# A nanobody against the sheet face of a ComGF family protein

The surface covered here was a patch of β-sheet on the ComGF family competence protein of Latilactobacillus curvatus. Two phenylalanines lay at its centre, surrounded by acidic residues and histidines, with loops and a helix at the margins. All structures and binding effects described here were computed, and none was measured in a laboratory.

Target sequence: MATTKTLTHTTQLTQMERQNINWHISMIELDRFLDDAQFISIEQANYEQQLTVAKDSKRRYTLTKTKKELVVSSTKNGYMPLFDGVSRLKMVYHEPFLELEARLSDGTAYQHECFLEAQHDTKNTD

Starting nanobody (VHH): QVQLVESGGGLVQAGGSLRLSCAASGSISSNNPAGWYRQAPGKQRELVAAITLQGRTKYADSVKGRFTLSRDNAKNTVYLQMNSLKPEDTAVYYCNVPSPRSYWGQGTQVTVSS

Backbone model:
Amino acid sequence: MATTKTLTHTTQLTQMERQNINWHISMIELDRFLDDAQFISIEQANYEQQLTVAKDSKRRYTLTKTKKELVVSSTKNGYMPLFDGVSRLKMVYHEPFLELEARLSDGTAYQHECFLEAQHDTKNTD
Amino acid sequence: QVQLVESGGGLVQAGGSLRLSCAASGSISSNNPAGWYRQAPGKQRELVAAITLQGRTKYADSVKGRFTLSRDNAKNTVYLQMNSLKPEDTAVYYCNVPSPRSYWGQGTQVTVSS
């Protein structure tokens, strides 16, 4: 007769606490991903914003929401999911900052500001 | 109405230090991101250092380890501590708040003599 012994760690994070930690981890990953990237554009496609960045002359990536998932993808280099449960994504670029807001279906909103360099010379000394 | 006031520039010998200050007033939140840019004669304006709303900093490679960006939220002020200055650091330094609309200070001259 086998006796099942369960050592239960009685401390559990609430769903909201887990979600906050996951968001934080995802934004650390996004920051690291963007560290060697340059901004190309933000375009509206099918009611979703799509950020395009380059890492060099060949490697291009997009950040967008696909269904409810915030994801970085590339036709050549695969798929990097960042965060789930997103109902609305908003992105704004003001060099050298990418501002990102993810709104969940329950109305919770997460915000994050990333560094993202511009791709070509900016002549803003008008 | 928003004002950015840079101060702390001047003439210094190579190897010296300066501390730049940027004070923001008006309706810009003290939590707005801030950047320091510089422009030498005949060159494009370049990022020197910036800080995000979350407090993450970024430095140009040419100044890493020598310059330190800090923020005093109580005074709505951002500081740039510049150590081990080199003649190539000579430029007009501008404080910038890029969101929701770029706001620039009038600039402060830093001159590093050899």

Numbering runs sequentially along each chain and follows no antibody scheme. Each round edited the current lead, initially the starting nanobody, and was compared with it. Edited positions always belong to the binder, and the residues they touch belong to the target.

## The aromatic centre and its rim

Round 1 combined A to I at position 50, K to Y at position 58 and S to M at position 99. In CDR2, A50 had rested on F97 and F115, while K58 lay against F115 and formed a salt bridge with E117. In CDR3, S99 had hydrogen-bonded to E99. The variant came out far behind in the prediction, with no reliable docking. Crowding at the centre and lost polar partners were both plausible causes.

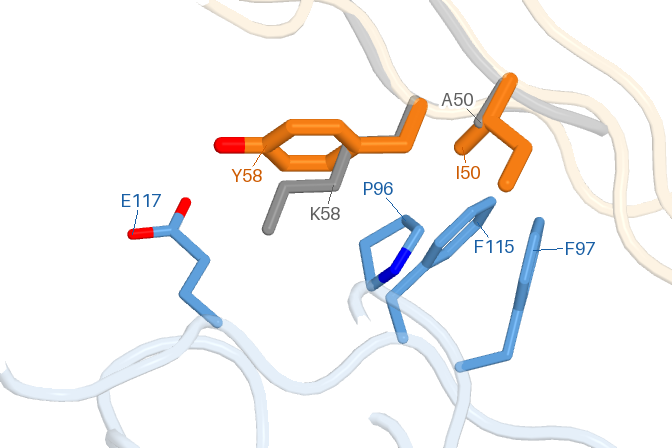
A to I at position 50 and K to Y at position 58, overlaid on the earlier pose near P96, F97, F115 and E117, with old side chains gray, new ones orange and target residues blue. These views use one predicted model apiece and draw its polar contacts as dashes; only those that persist from model to model count as bonds in the text.

Round 2 made K to L at position 58 and S to Y at position 99, replacing the partners of E117 and E99. This was predicted to be severely damaging, and the binding mode was uncertain. Leucine cannot form a salt bridge and tyrosine needs far more room than serine, so either could have been responsible.

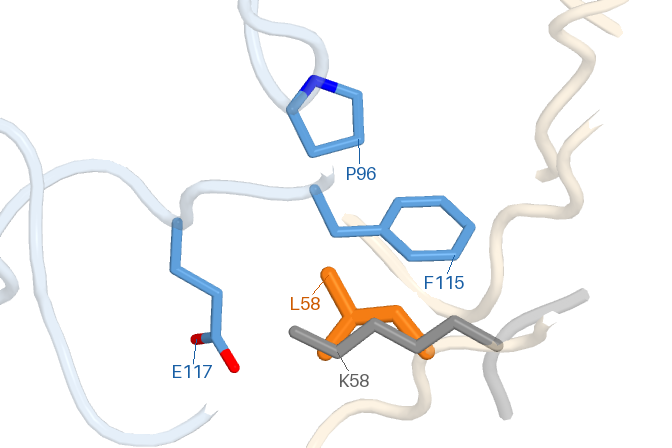
K to L at position 58, near the target's P96, F115 and E117.

Round 3 changed P to G at position 100, a CDR3 residue that only grazed H94. The prediction put it behind. The glycine backbone hydrogen-bonded to H94, but binder P98 lost its bond to that residue, and binder L53 and Q54 loosened their hold on E113. Added loop flexibility may have shifted the fit.

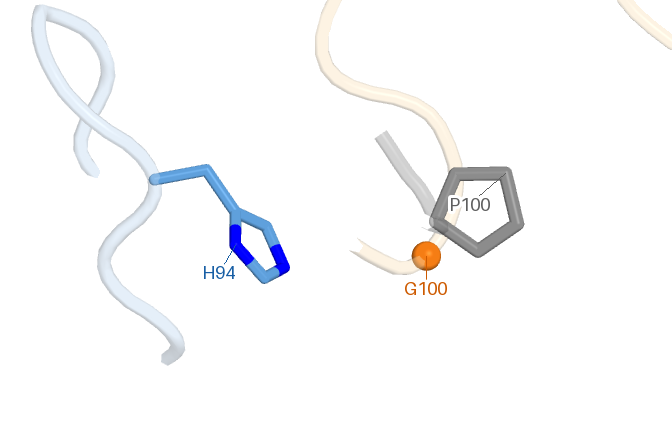
P to G at position 100, beside the target's H94.

Round 4 tested A to V at position 50 alone, where alanine met F97 and F115. Predicted binding suffered badly, and no dependable pose emerged. The space against the rings probably had room for little more than a methyl group, which could also explain round 1.

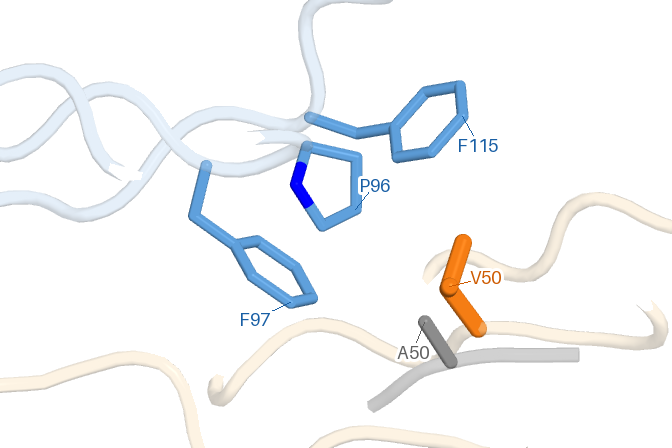
A to V at position 50, with the target's P96, F97 and F115.

## CDR2 along the E113 strand

In round 5, the edit was Q to G at position 54. The glutamine had leaned on H112 and E113 and hydrogen-bonded to the E113 backbone. The variant fell behind in the prediction. Glycine made no lasting contact and binder L53 stopped packing on E113, suggesting that the glutamine had steadied this turn.

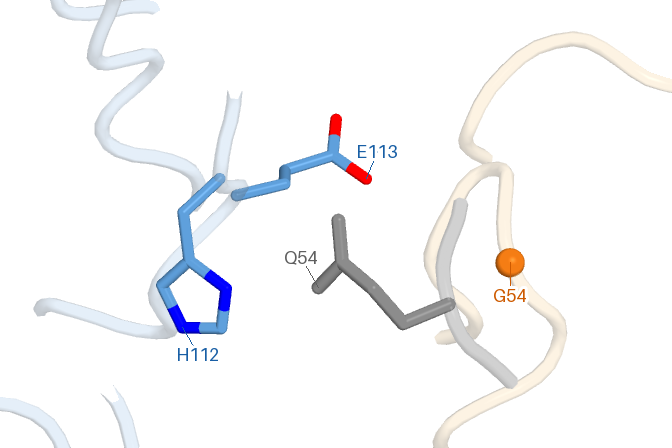
Q to G at position 54, near the target's H112 and E113.

Round 6 made L to S at position 53, where leucine lay against E113 and bonded to it through its own backbone. This edit was predicted to be advantageous and was carried forward. Serine kept the backbone bond and added a side-chain hydrogen bond, while binder R56 took over from Q54 in bonding to the E113 backbone. A hydroxyl probably suited the carboxylate better than a hydrocarbon did.

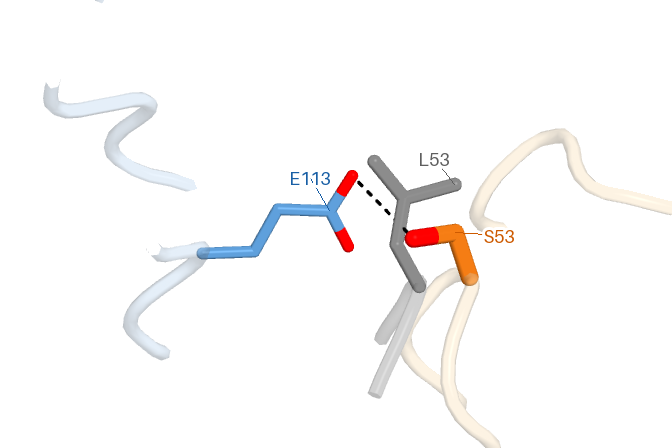
L to S at position 53, beside the target's E113.

## CDR contacts around F97 and F115

Round 7 brought together A to V at position 50, P to D at position 98 and P to I at position 100. A50 had touched both phenylalanines, P98 had rested on H94 and F97, and P100 had skimmed H94. The combination came out far behind in the prediction and could not be placed reliably. The valine had done as much by itself, so the CDR3 edits could not be judged.

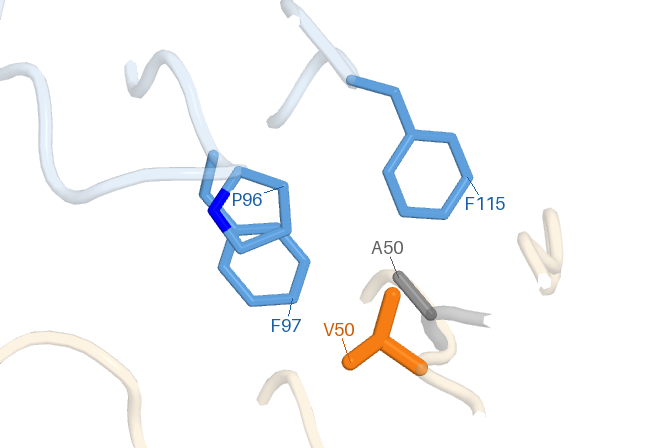
A to V at position 50, near the target's P96, F97 and F115.

Round 8 made P to L at position 33, T to A at position 52 and S to T at position 99. P33 in CDR1 had touched F97, T52 had spanned F97, E113 and F115, and S99 had met H94 and E99. Heavy damage was predicted. Leucine reached F97 and E113, but alanine kept only F115, and threonine bonded to H94 through its backbone while losing E99. Thinner coverage of the centre may have contributed.

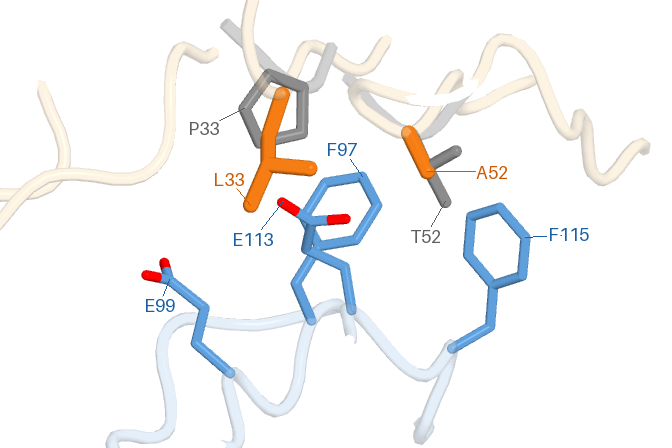
T to A at position 52 and P to L at position 33, with the target's F97, E99, E113 and F115.

Round 9 revisited those contacts with P to I at position 33, T to D at position 52 and S to T at position 99. It too trailed in the prediction, by less. Isoleucine had no stable partner, threonine scarcely met H94, and aspartate touched both rings but sat close to E113. Charge repulsion was one likely cost.

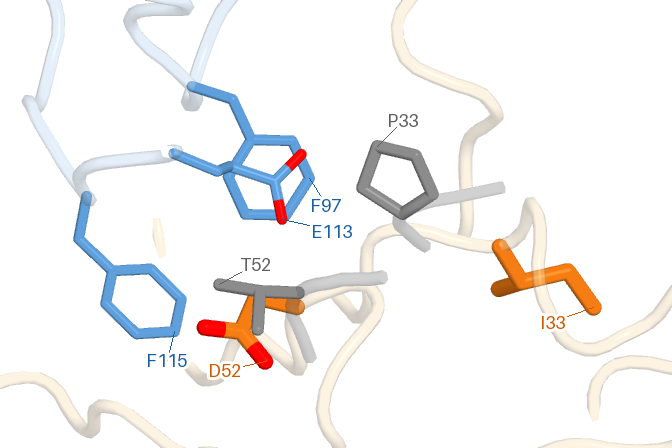
T to D at position 52 and P to I at position 33, with the target's F97, E113 and F115.

Round 10 paired T to L at position 52, over the rings and E113, with S to N at position 102, a CDR3 site without a regular partner. The pair was predicted to be strongly damaging. Leucine extended its reach to C114 and asparagine met H94, but binder R56 lost its bond to the E113 backbone and binder S99 left H94. The larger residue may have displaced its neighbours.

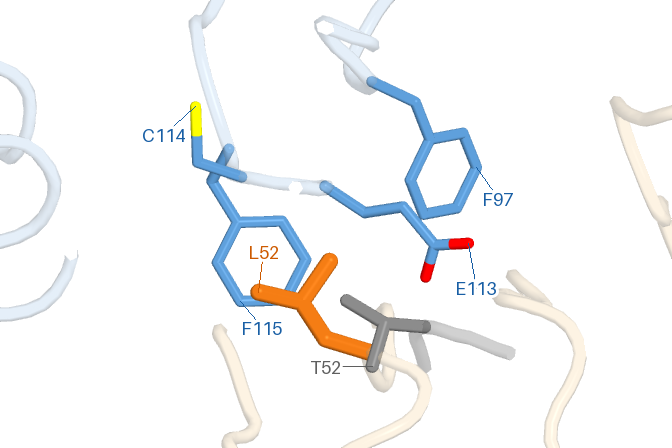
T to L at position 52, against the target's F97, E113, C114 and F115.

Round 11 isolated T to L at position 52, the threonine contacting F97, E113 and F115. Again the prediction placed the variant far behind. The same gain at C114 and the same losses appeared, so leucine was enough to cause the setback in this background.

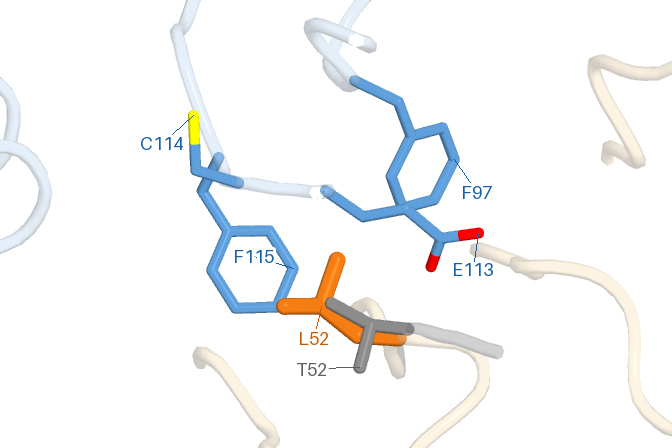
T to L at position 52, with the target's F97, E113, C114 and F115.

Round 12 joined T to L at position 52 with I to R at position 51, whose isoleucine only brushed the rings that T52 lay against. Predicted binding dropped sharply, leaving no trustworthy pose. Position 51 usually faces into a nanobody's core, where a charge could disturb CDR2, though the leucine was already costly.

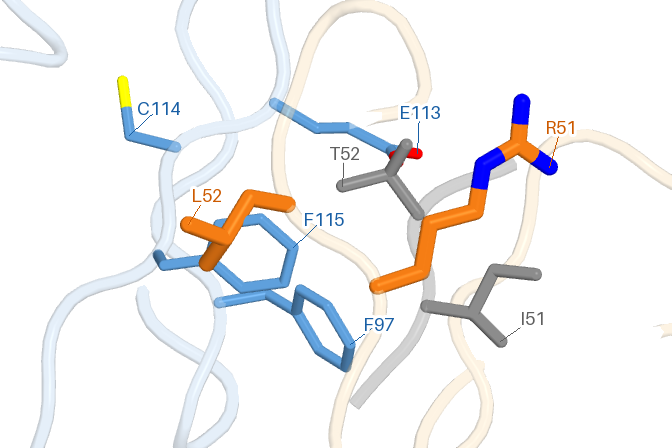
T to L at position 52 and I to R at position 51, overlaid on the earlier pose near the target's F97, E113, C114 and F115.

## The D31 helix and the H94 edge

Round 13 made R to K at position 56 and P to S at position 100. The arginine had paired with D31, touched F115 and bonded to the E113 backbone, while the proline lay lightly against H94. The result was far behind in the prediction. Lysine kept D31 and F115 but lost the backbone bond, serine made no steady contact, and binder S99 let go of H94 and E99. Either arginine's wider hydrogen-bonding reach or proline's stiffness might have been missed.

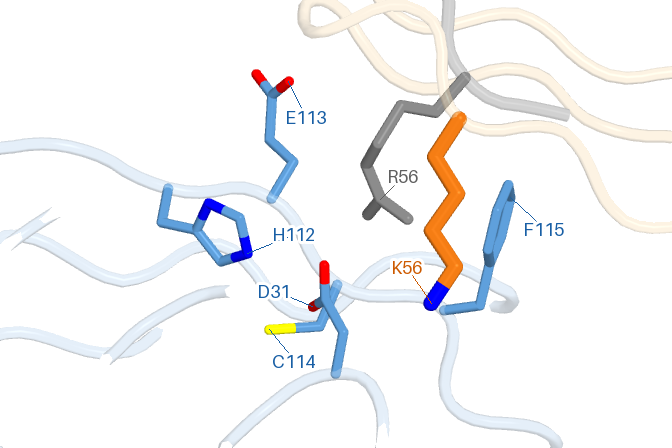
R to K at position 56, with the target's D31, H112, E113, C114 and F115.

Round 14 combined T to L at position 52, P to V at position 98 and P to G at position 100. T52 had covered the rings and E113, P98 had touched H94 and F97, and P100 had grazed H94. This set came out ahead in the prediction and became the current lead. Leucine again added C114, the new CDR3 residues kept the old partners, and binder Y37 met P96. Binder S99 lost E99, and the losses of round 11 recurred.

The leucine and glycine had each been unfavorable as single edits. Removing both prolines may have let CDR3 adapt to the bulkier CDR2, but the contacts did not explain the reversal, and the valine was never tested alone.

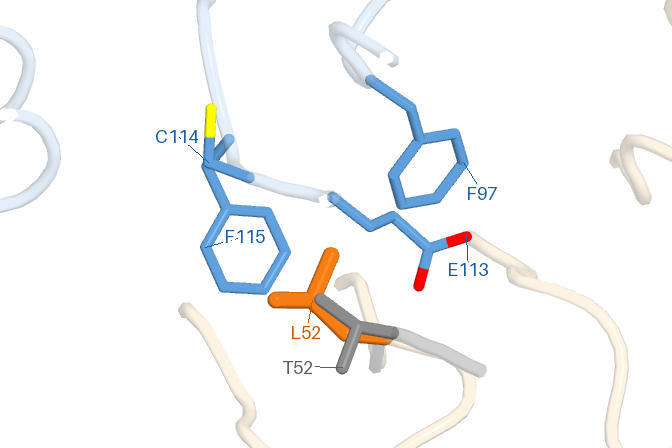
T to L at position 52, beside the target's F97, E113, C114 and F115.

Round 15 made N to A at position 32, which had no consistent contact, and S to N at position 102, which just reached H94. The pair was predicted to be advantageous, and both edits were kept. Alanine stayed clear of the target, while asparagine settled against H94 and hydrogen-bonded to the E95 backbone. That bond was a plausible source of the gain, although an indirect effect of the alanine could not be excluded.

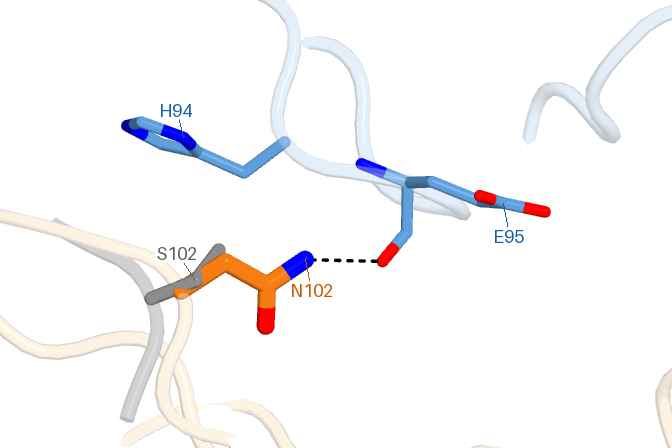
S to N at position 102, beside the target's H94 and E95.

## In and around CDR2

Round 16 changed T to R at position 57, at the fringe of F115. The variant came out behind in the prediction. Arginine touched F115 just as lightly, and the contacts offered no explanation.

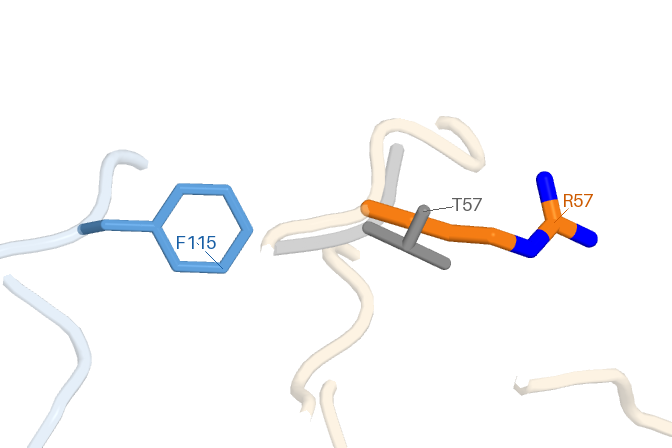
T to R at position 57, near the target's F115.

Round 17 made I to G at position 51, which skirted both rings, and N to R at position 102, the partner of H94 and E95. A large loss was predicted, with no settled binding mode. Glycine may have removed support beneath CDR2, or arginine may have been too long for the asparagine's site.

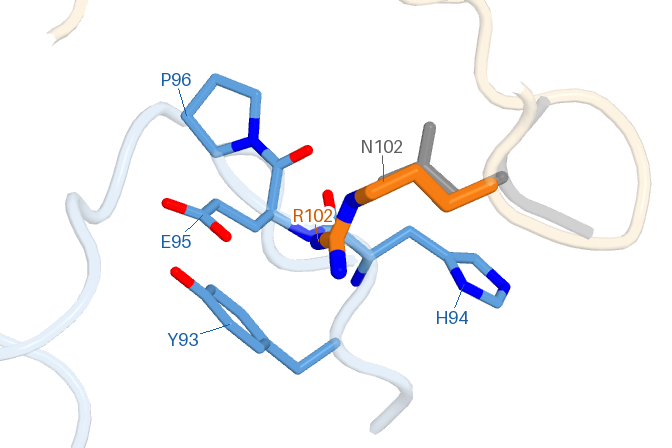
N to R at position 102, overlaid on the earlier pose near the target's Y93, H94, E95 and P96.

Round 18 introduced P to D at position 33 and S to D at position 53. The proline had rested on F97 and E113, and the serine had hydrogen-bonded to E113. The prediction left this variant far behind and without a credible pose. Both new carboxylates would have faced E113, making repulsion a likely cause.

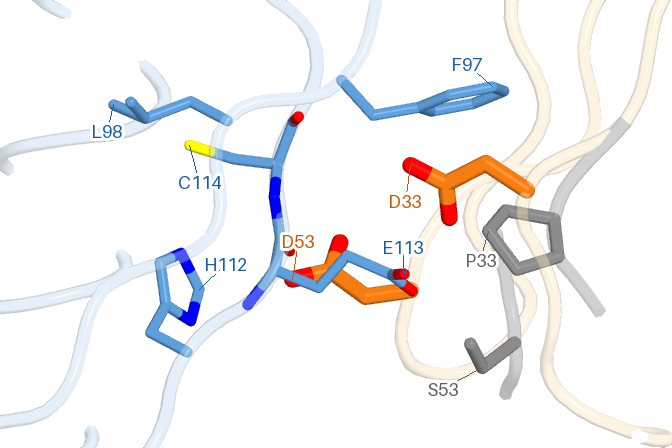
P to D at position 33 and S to D at position 53, near the target's F97, L98, H112, E113 and C114.

Round 19 made L to G at position 52, where leucine covered F97, E113, C114 and F115. It was predicted to be highly damaging. Glycine barely reached the central patch, and the binder's framework lost packing contacts with E117 and H120. Once CDR3 had been altered, the leucine apparently helped seat the whole nanobody.

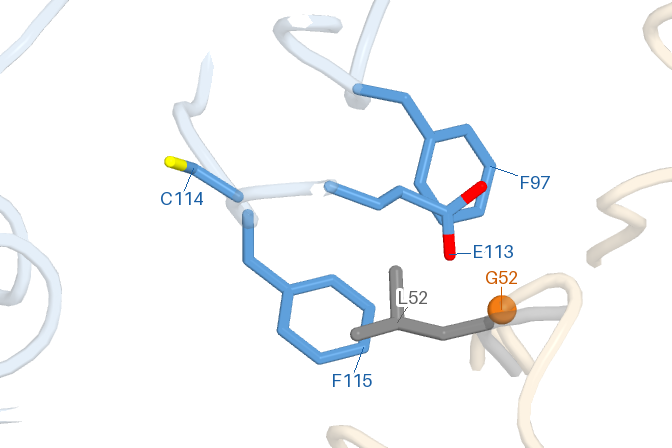
L to G at position 52, with the target's F97, E113, C114 and F115.

## What the target wants

The best design was the one from round 15, which carried the edits of rounds 6, 14 and 15. It came out far ahead of the start in the prediction, with a confidently modelled interface.

Final sequence: QVQLVESGGGLVQAGGSLRLSCAASGSISSNAPAGWYRQAPGKQRELVAAILSQGRTKYADSVKGRFTLSRDNAKNTVYLQMNSLKPEDTAVYYCNVVSGRNYWGQGTQVTVSS

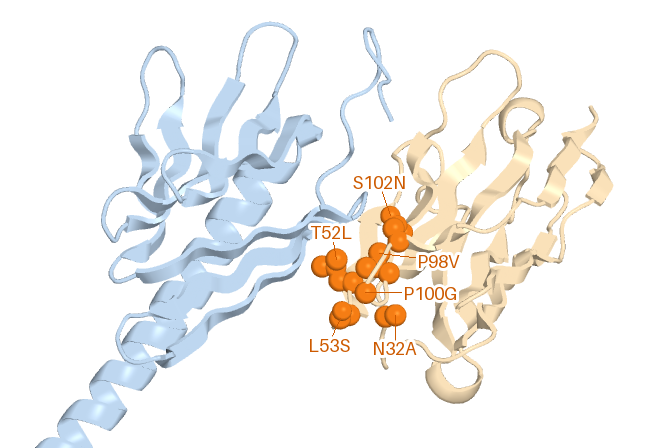
The final complex, with the target pale blue, the binder pale orange and side chains that differ from the start shown as orange spheres.

The predictions favored closely fitted nonpolar cover over the target's F97 and F115, supplied by binder P33, A50, L52 and V98. Position 50 needed to stay small, and leucine at 52 was favored only alongside V98 and G100.

At the rim, the predictions favored polar partners: a small hydroxyl at binder position 53 for E113, and binder R56 and K58 for D31 and E117. Binder N102 bonded to the E95 backbone, and the framework added Y37 and L47 against P96 and an R45 salt bridge to E95. The changes to avoid were extra bulk at position 50, glycine at 52 or 54, arginine at 57 and, probably, acidic side chains facing E113.